# Swaps in a minibinder against a Halorhodospira anti-sigma-factor antagonist

The target is an anti-sigma-factor antagonist from Halorhodospira, or possibly one domain of it. The site is a largely helical surface bordered by loops, with both nonpolar and charged side chains.

Target sequence: MTRAALENGVDGRWRVTGRLELDTVGALWPQGTALFTAEGGVCEIDLAGVERTDSAGVALLIDWTRQARAHGGRLCLCHVPQQLLAIVHASGAEGVLEIADEPA

Starting binder, a helical minibinder of 76 residues: SEFEEISEKRADILIALVKKIDAVKNSENLKKALKEIAEEMLEEVEEELKDFPEEAAKQMKNLVREIVEEALEPFQ

A model of the two together, with the target as the first chain:
Amino acid sequence: MTRAALENGVDGRWRVTGRLELDTVGALWPQGTALFTAEGGVCEIDLAGVERTDSAGVALLIDWTRQARAHGGRLCLCHVPQQLLAIVHASGAEGVLEIADEPA
Amino acid sequence: SEFEEISEKRADILIALVKKIDAVKNSENLKKALKEIAEEMLEEVEEELKDFPEEAAKQMKNLVREIVEEALEPFQ
Repeated sequence: MTRAALENGVDGRWRVTGRLELDTVGALWPQGTALFTAEGGVCEIDLAGVERTDSAGVALLIDWTRQARAHGGRLCLCHVPQQLLAIVHASGAEGVLEIADEPA
Repeated sequence: SEFEEISEKRADILIALVKKIDAVKNSENLKKALKEIAEEMLEEVEEELKDFPEEAAKQMKNLVREIVEEALEPFQ
């Protein structure tokens, strides 16, 4: 069964884990929209736990980032997997995302 | 800038495409639904990127086709 989760970590960062793909984005999308637009401020998402992603997962992260910004906040991504970076670059929409330079 | 503007339009198209696919991904006639979405999105790419270099629209059309094909793979 395909799984993905969005959770708050012990360090105060949000985490996405599992397979971030077409099968799972539908359930996660409203969760992140609610969380990342609730208050202005800087949120971080740790992606080290993402096992697999596709273009749907990239679209979800882009939308969350834009929604946070539209509501006066910022969403930053850290520990971005190489597969995800490749898809972001292929989409030509990398200017929308805020990605930390170095994964852990 | 033109780079930032293109990035935003590509993001709009990508998000819209994936949301449309997500809404129909469990439908009984997925192949037909995805064909209709692809046609609609390819027309939107042409309209949204008509004032930009031709290569920008071409790249985005290729991406739309690839994403639709990914959604069809379980049915190949």

All structures and binding effects here are computed, and none is measured. Each round makes one or more swaps in the incumbent, the best design so far, and is judged against it.

The binder meets the target through helices 1 and 3. Helix 1 runs from the target loop around G92, past target A59, I62 and R66, to target W29. Helix 3 lies beside target D54, S55 and S91.

## Round 1: S to A at position 7

Binder S7, in helix 1, only grazes target G92, A93, G95 and V96. Once alanine is in the sequence, predicted affinity is about unchanged, and the incumbent stays. A7 still brushes target G92, A93 and V96, so the hydroxyl probably contributes little.

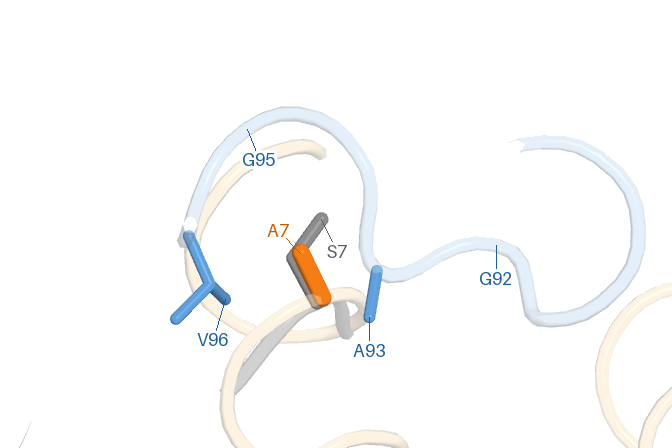
S to A at position 7 beside target G92, A93, G95 and V96, with the old side chain gray, the new one orange and target residues blue. These views use one predicted model apiece and draw its polar contacts as dashes; the text follows the consensus of the predictions, so the two can differ.

## Round 2: A to V at position 11

Binder A11, in helix 1, rests against target R66. Following the swap to valine, the binder is expected to bind less tightly, and the swap is dropped. V11 reaches target I62 as well as R66, and binder K25 gains a hydrogen bond to the target D23 backbone. However, binder R10 loses target G92 and binder I15 loses target I62. The branched side chain may crowd its neighbors out of place.

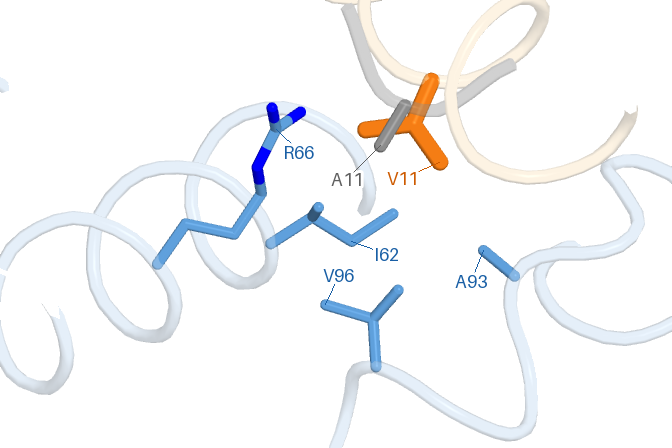
A to V at position 11, with target I62, R66, A93 and V96.

## Round 3: K to H at position 19 and E to R at position 70

Binder K19, in helix 1, lies against target W29 and forms a salt bridge with target D63. Binder E70, in helix 3, sits near the like-charged target D54. Carrying both swaps, the modelled complex appears far less stable than the incumbent, and neither is kept.

H19 retains target W29 but loses the salt bridge, while R70 hardly meets target D54. Losing one charge pair without gaining another is a plausible cause, though the swaps cannot be separated.

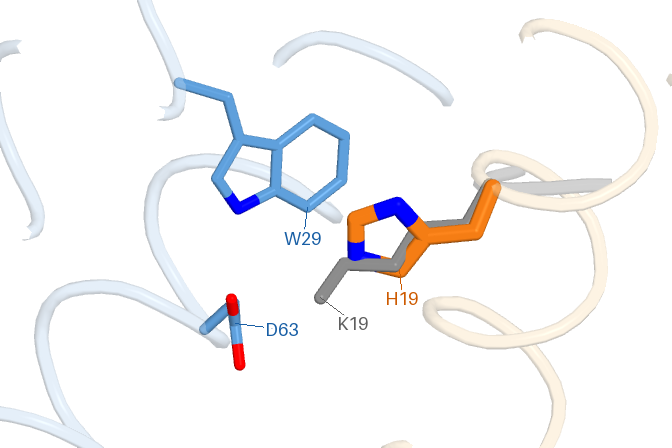
K to H at position 19, with target W29 and D63.

## Round 4: I to Q at position 15

Binder I15, in helix 1, packs against target I62 and D63. For the binder carrying glutamine, predicted association is strongly disfavored relative to the incumbent, which stays. The variant has no reliable placement on the target, so its contacts are unknown. A polar amide is probably a poor substitute for a hydrocarbon side chain against target I62.

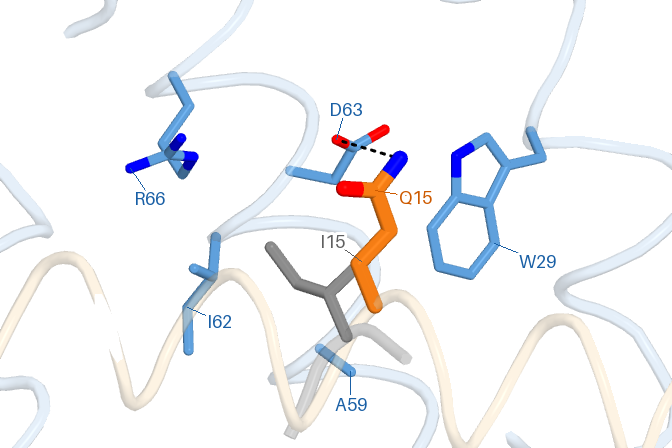
I to Q at position 15, with target W29, A59, I62, D63 and R66.

## Round 5: L to E at position 14 and V to M at position 18

In helix 1, binder L14 covers target A59, and binder V18 nestles against target W29, A56 and A59. With both swaps, predicted association deteriorates sharply, and both are discarded. The binding arrangement becomes too uncertain to read. Glutamate would put a charge on a nonpolar patch and methionine may be too long for the space, so either could be responsible.

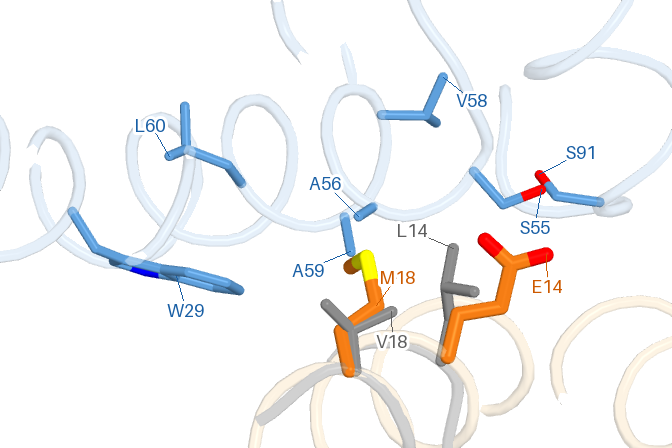
L to E at position 14 and V to M at position 18, with the variant laid onto the earlier pose near target W29, A56, V58 and A59.

## Round 6: E to L at position 8

Binder E8, in helix 1, forms salt bridges with target R66 and R69. Taken on its own, leucine here is predicted to disfavor binding, and it is not kept. L8 merely skims target V96, and binder A11 loses its contact with target R66. The likely cost is giving up a polar partner for the arginines with little packing in return.

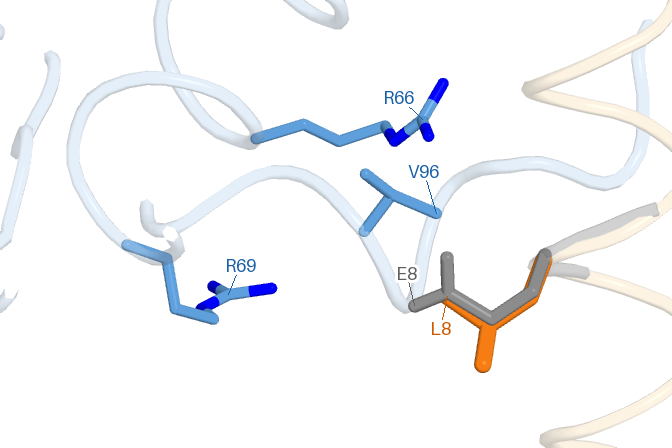
E to L at position 8, with target R66, R69 and V96.

## Round 7: V to K at position 18 and K to V at position 25

Binder V18 sits against target W29, A56 and A59, and binder K25, in a loop, hydrogen-bonds to the backbone of target L22. Once both swaps are in, predicted affinity is much lower, and the incumbent stands. No dependable pose emerges. Lysine would bring a long, charged side chain into a nonpolar space, and valine has no side-chain donor for the hydrogen bond. Either or both may matter.

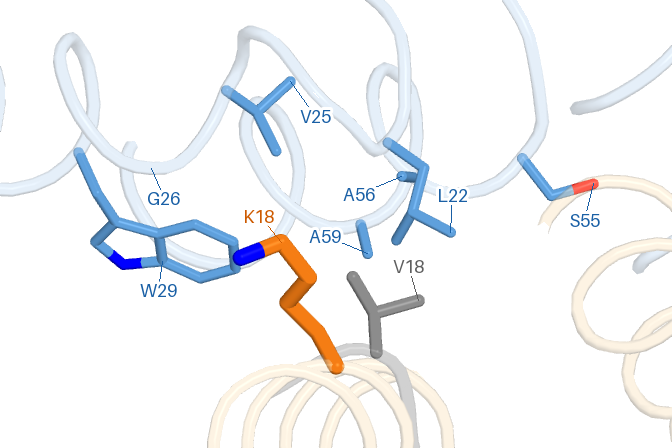
V to K at position 18, with target residues including W29, A56 and A59.

## Round 8: D to L at position 22

Binder D22, in helix 1, makes only glancing contact with target L22, V25 and G26. Following the swap to leucine, the binder is predicted to bind more tightly and becomes the incumbent. The new leucine packs against target L22, V25 and W29. These nonpolar side chains offer a carboxylate little, so leucine probably helps by extending the hydrophobic contact along the helix.

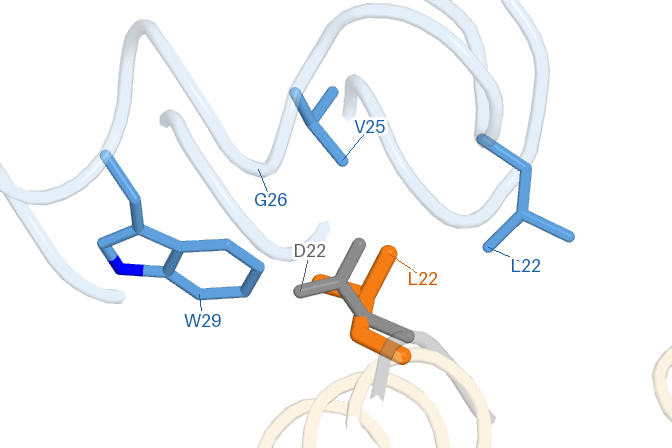
D to L at position 22, with target L22, V25, G26 and W29.

## Round 9: P to T at position 74

Binder P74, in helix 3, has no lasting contact with the target. Carrying threonine, the modelled complex appears more stable than the incumbent, and the swap is carried forward.

T74 rests on target D23, and binder F75 now meets target L22. In helix 1, binder A11 moves from target R66 to I62, and binder I15 gains target A59. Binder L22 lets go of target L22 and V25. Proline lacks the backbone NH used in helical hydrogen bonding, so its removal may let the binder settle differently, beyond anything threonine adds directly.

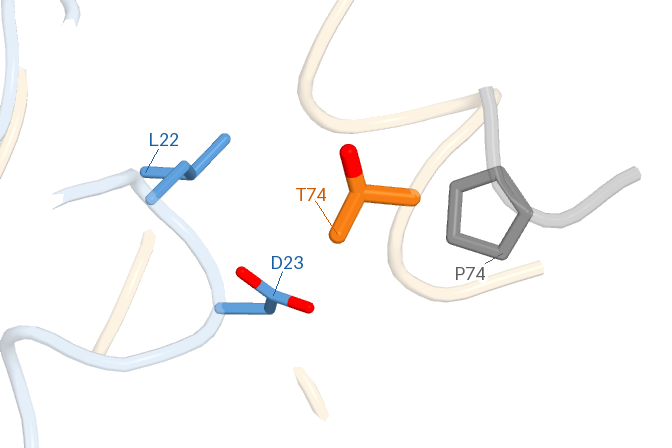
P to T at position 74 near target L22 and D23, with the old binder laid onto the new pose.

## Round 10: I to V at position 67

Binder I67, in helix 3, leans on target S55. For the binder carrying valine, predicted association is on par with the incumbent, which stays. The shorter V67 scarcely reaches target S55, suggesting that close packing here matters little.

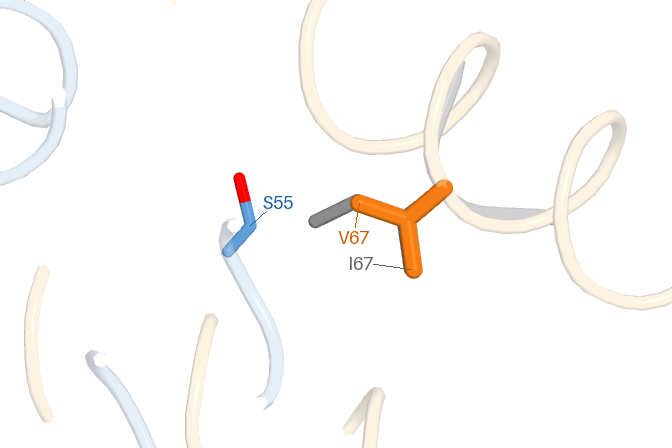
I to V at position 67, with target S55.

## Round 11: E to V at position 70 and A to L at position 71

In helix 3, binder E70 lies near target D54, and binder A71 lightly touches target L22. With both swaps, predicted association deteriorates, and neither is kept.

V70 has no stable target contact, while L71 packs against target L22. Binder L22 regains target L22, binder E8 pairs with target R69, and binder A11 returns from target I62 to R66. Binder I15 loses target A59, and binder T74 loses target D23. Much of the round 9 rearrangement is thus undone, perhaps by the bulkier L71, though neither swap is isolated.

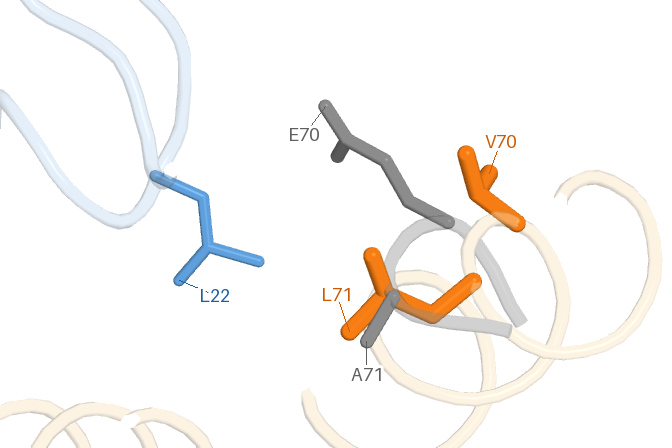
E to V at position 70 and A to L at position 71 near target L22, with the old binder laid onto the new pose.

## Round 12: S to A at position 7 and R to N at position 10

In helix 1 of the incumbent, S7 sits against target A93 and R10 against target G92. Taken together, the swaps are predicted to favor binding, and this variant becomes the incumbent.

A7 keeps the contact with target A93. N10 keeps target G92 and adds a hydrogen bond to its backbone, which a short amide is well suited to make. Alanine alone was neutral in round 1, so asparagine is the likelier contributor, although that comparison used an earlier design.

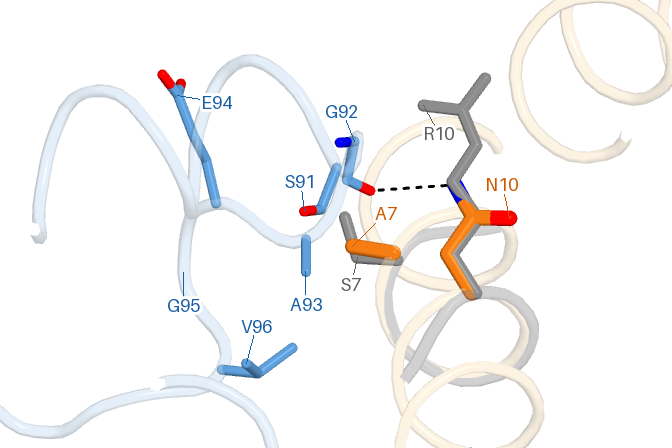
S to A at position 7 and R to N at position 10, with target S91 through V96.

## Round 13: N to R at position 10 and T to I at position 74

Binder N10 hydrogen-bonds to the target G92 backbone, and binder T74 touches target D23. Once both swaps are in, predicted affinity is lower, and the incumbent remains. R10 still lies against target G92 but lacks the hydrogen bond, while I74 contacts both target L22 and D23. This fits a role for the N10 bond, but isoleucine beside an acidic residue could also carry a cost.

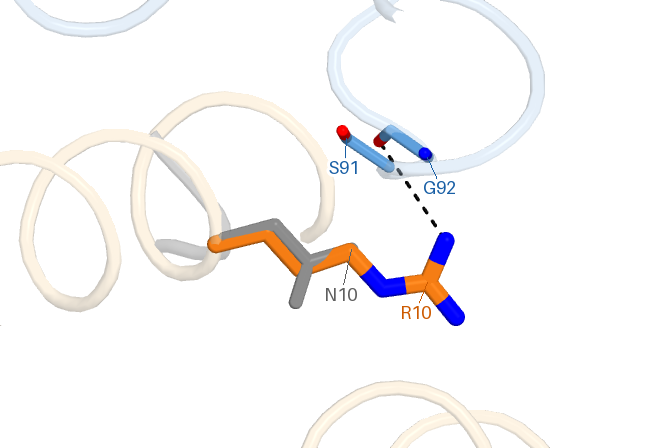
N to R at position 10, with target S91 and G92.

## Round 14: E to S at position 8

Binder E8 now engages target R66 through a salt bridge and a backbone hydrogen bond. Following the swap to serine, the binder is expected to bind about as tightly as the incumbent, which stays. S8 keeps the backbone bond and replaces the salt bridge with a hydrogen bond to target R66. Read alongside round 6, this suggests that the position needs a polar group more than a charge.

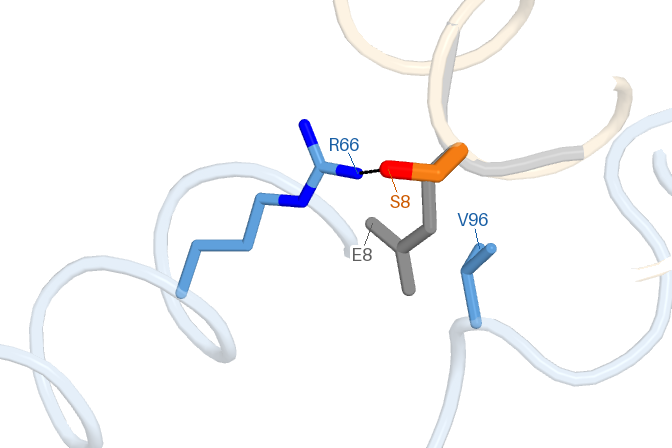
E to S at position 8, with target R66 and V96.

## Round 15: L to M at position 63

Binder L63, in helix 3, packs against target S91. Carrying methionine, the modelled complex appears about as stable as the incumbent, so the swap is not adopted. M63 touches target A90 as well as S91, and binder Q59 gains a hydrogen bond to the target A90 backbone. The contacts do not explain why these additions bring no benefit.

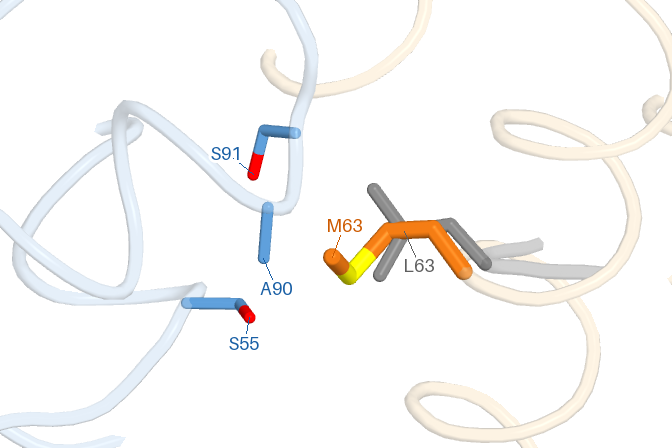
L to M at position 63, with target S55, A90 and S91.

## Round 16: I to M at position 6

Binder I6, in helix 1, just brushes target G92. For the binder carrying methionine, predicted association is level with the incumbent, which stays. M6 makes the same faint contact, so the position is probably too peripheral for this swap to matter.

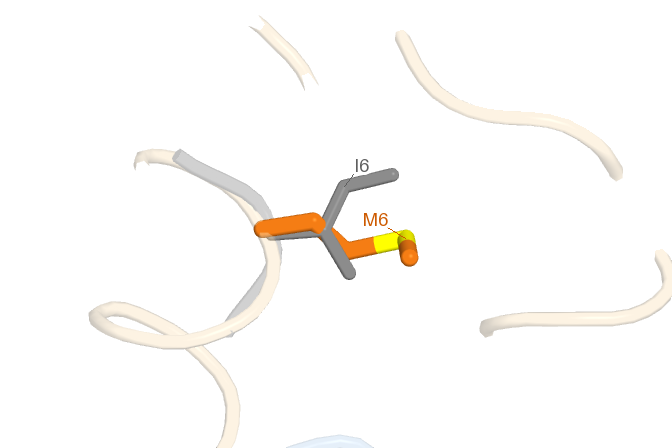
I to M at position 6, with no target residue close enough to be drawn.

## Round 17: I to V at position 67

The round 10 swap recurs on the newer incumbent, where I67 still rests on target S55. With valine, predicted association seems to hold, and isoleucine is retained. V67 again only grazes target S55, which supports a minor role for this contact.

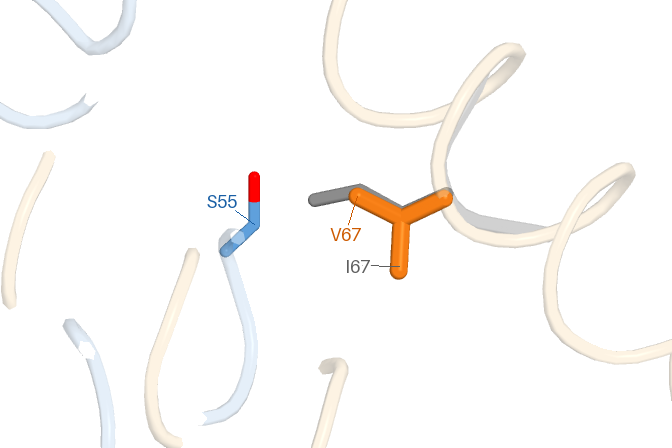
I to V at position 67, with target S55.

## Round 18: F to I at position 3

Binder F3, early in helix 1, makes no persistent target contact. Taken on its own, isoleucine is predicted to be binding-neutral, and the incumbent stays. I3 also lacks a lasting contact, which probably explains the indifference.

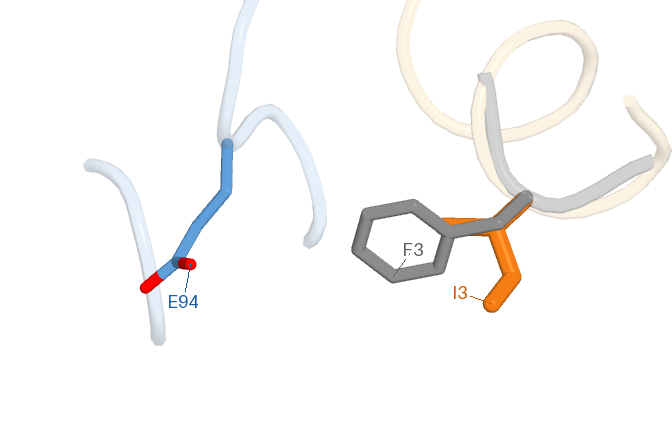
F to I at position 3, with target E94.

## The resulting design

The best design overall comes from round 12. It carries S to A at position 7, R to N at position 10, D to L at position 22 and P to T at position 74. It is predicted to bind far better than the starting binder, with a confidently modelled interface.

Final sequence: SEFEEIAEKNADILIALVKKILAVKNSENLKKALKEIAEEMLEEVEEELKDFPEEAAKQMKNLVREIVEEALETFQ

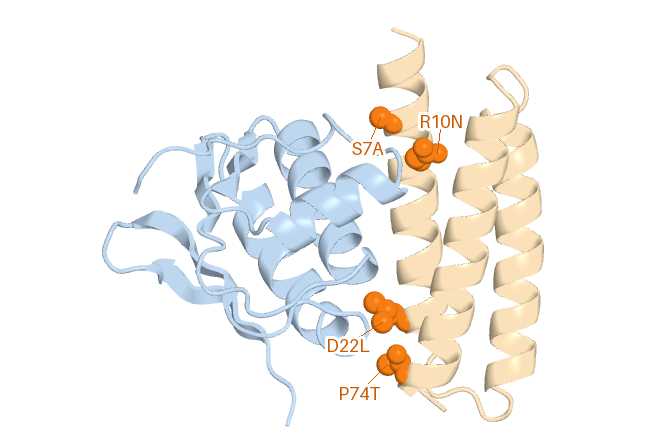
The whole final complex, with the target pale blue, the binder pale orange and side chains that differ from the start as orange spheres.

## What this target wants

The predictions favor a nonpolar stripe along binder helix 1. Binder L14, I15, V18 and L22 cover target W29, A56, A59 and I62, while the small binder A11 fits against target I62 and V96. Extra bulk at position 11 and a polar residue at 15 are disfavored. Variants with a charge at 14 or 18 also fare badly, though each includes a second swap.

Around the stripe, the predictions favor polar partners. Binder N10 bonds to the target G92 backbone, glutamate or serine at position 8 engages target R66, and binder K19 pairs with target D63, although the evidence for positions 10 and 19 comes from paired swaps. Binder D12 also pairs with target R66 but is never varied.

On helix 3, the predictions favor threonine over proline at position 74, with binder F75 against target L22 and D23. Positions 3, 6, 63 and 67 tolerate the nonpolar swaps tried. Neither variant that removes the like charge at position 70 is an improvement, and added contacts are no guarantee of better predicted binding, especially when existing ones are lost.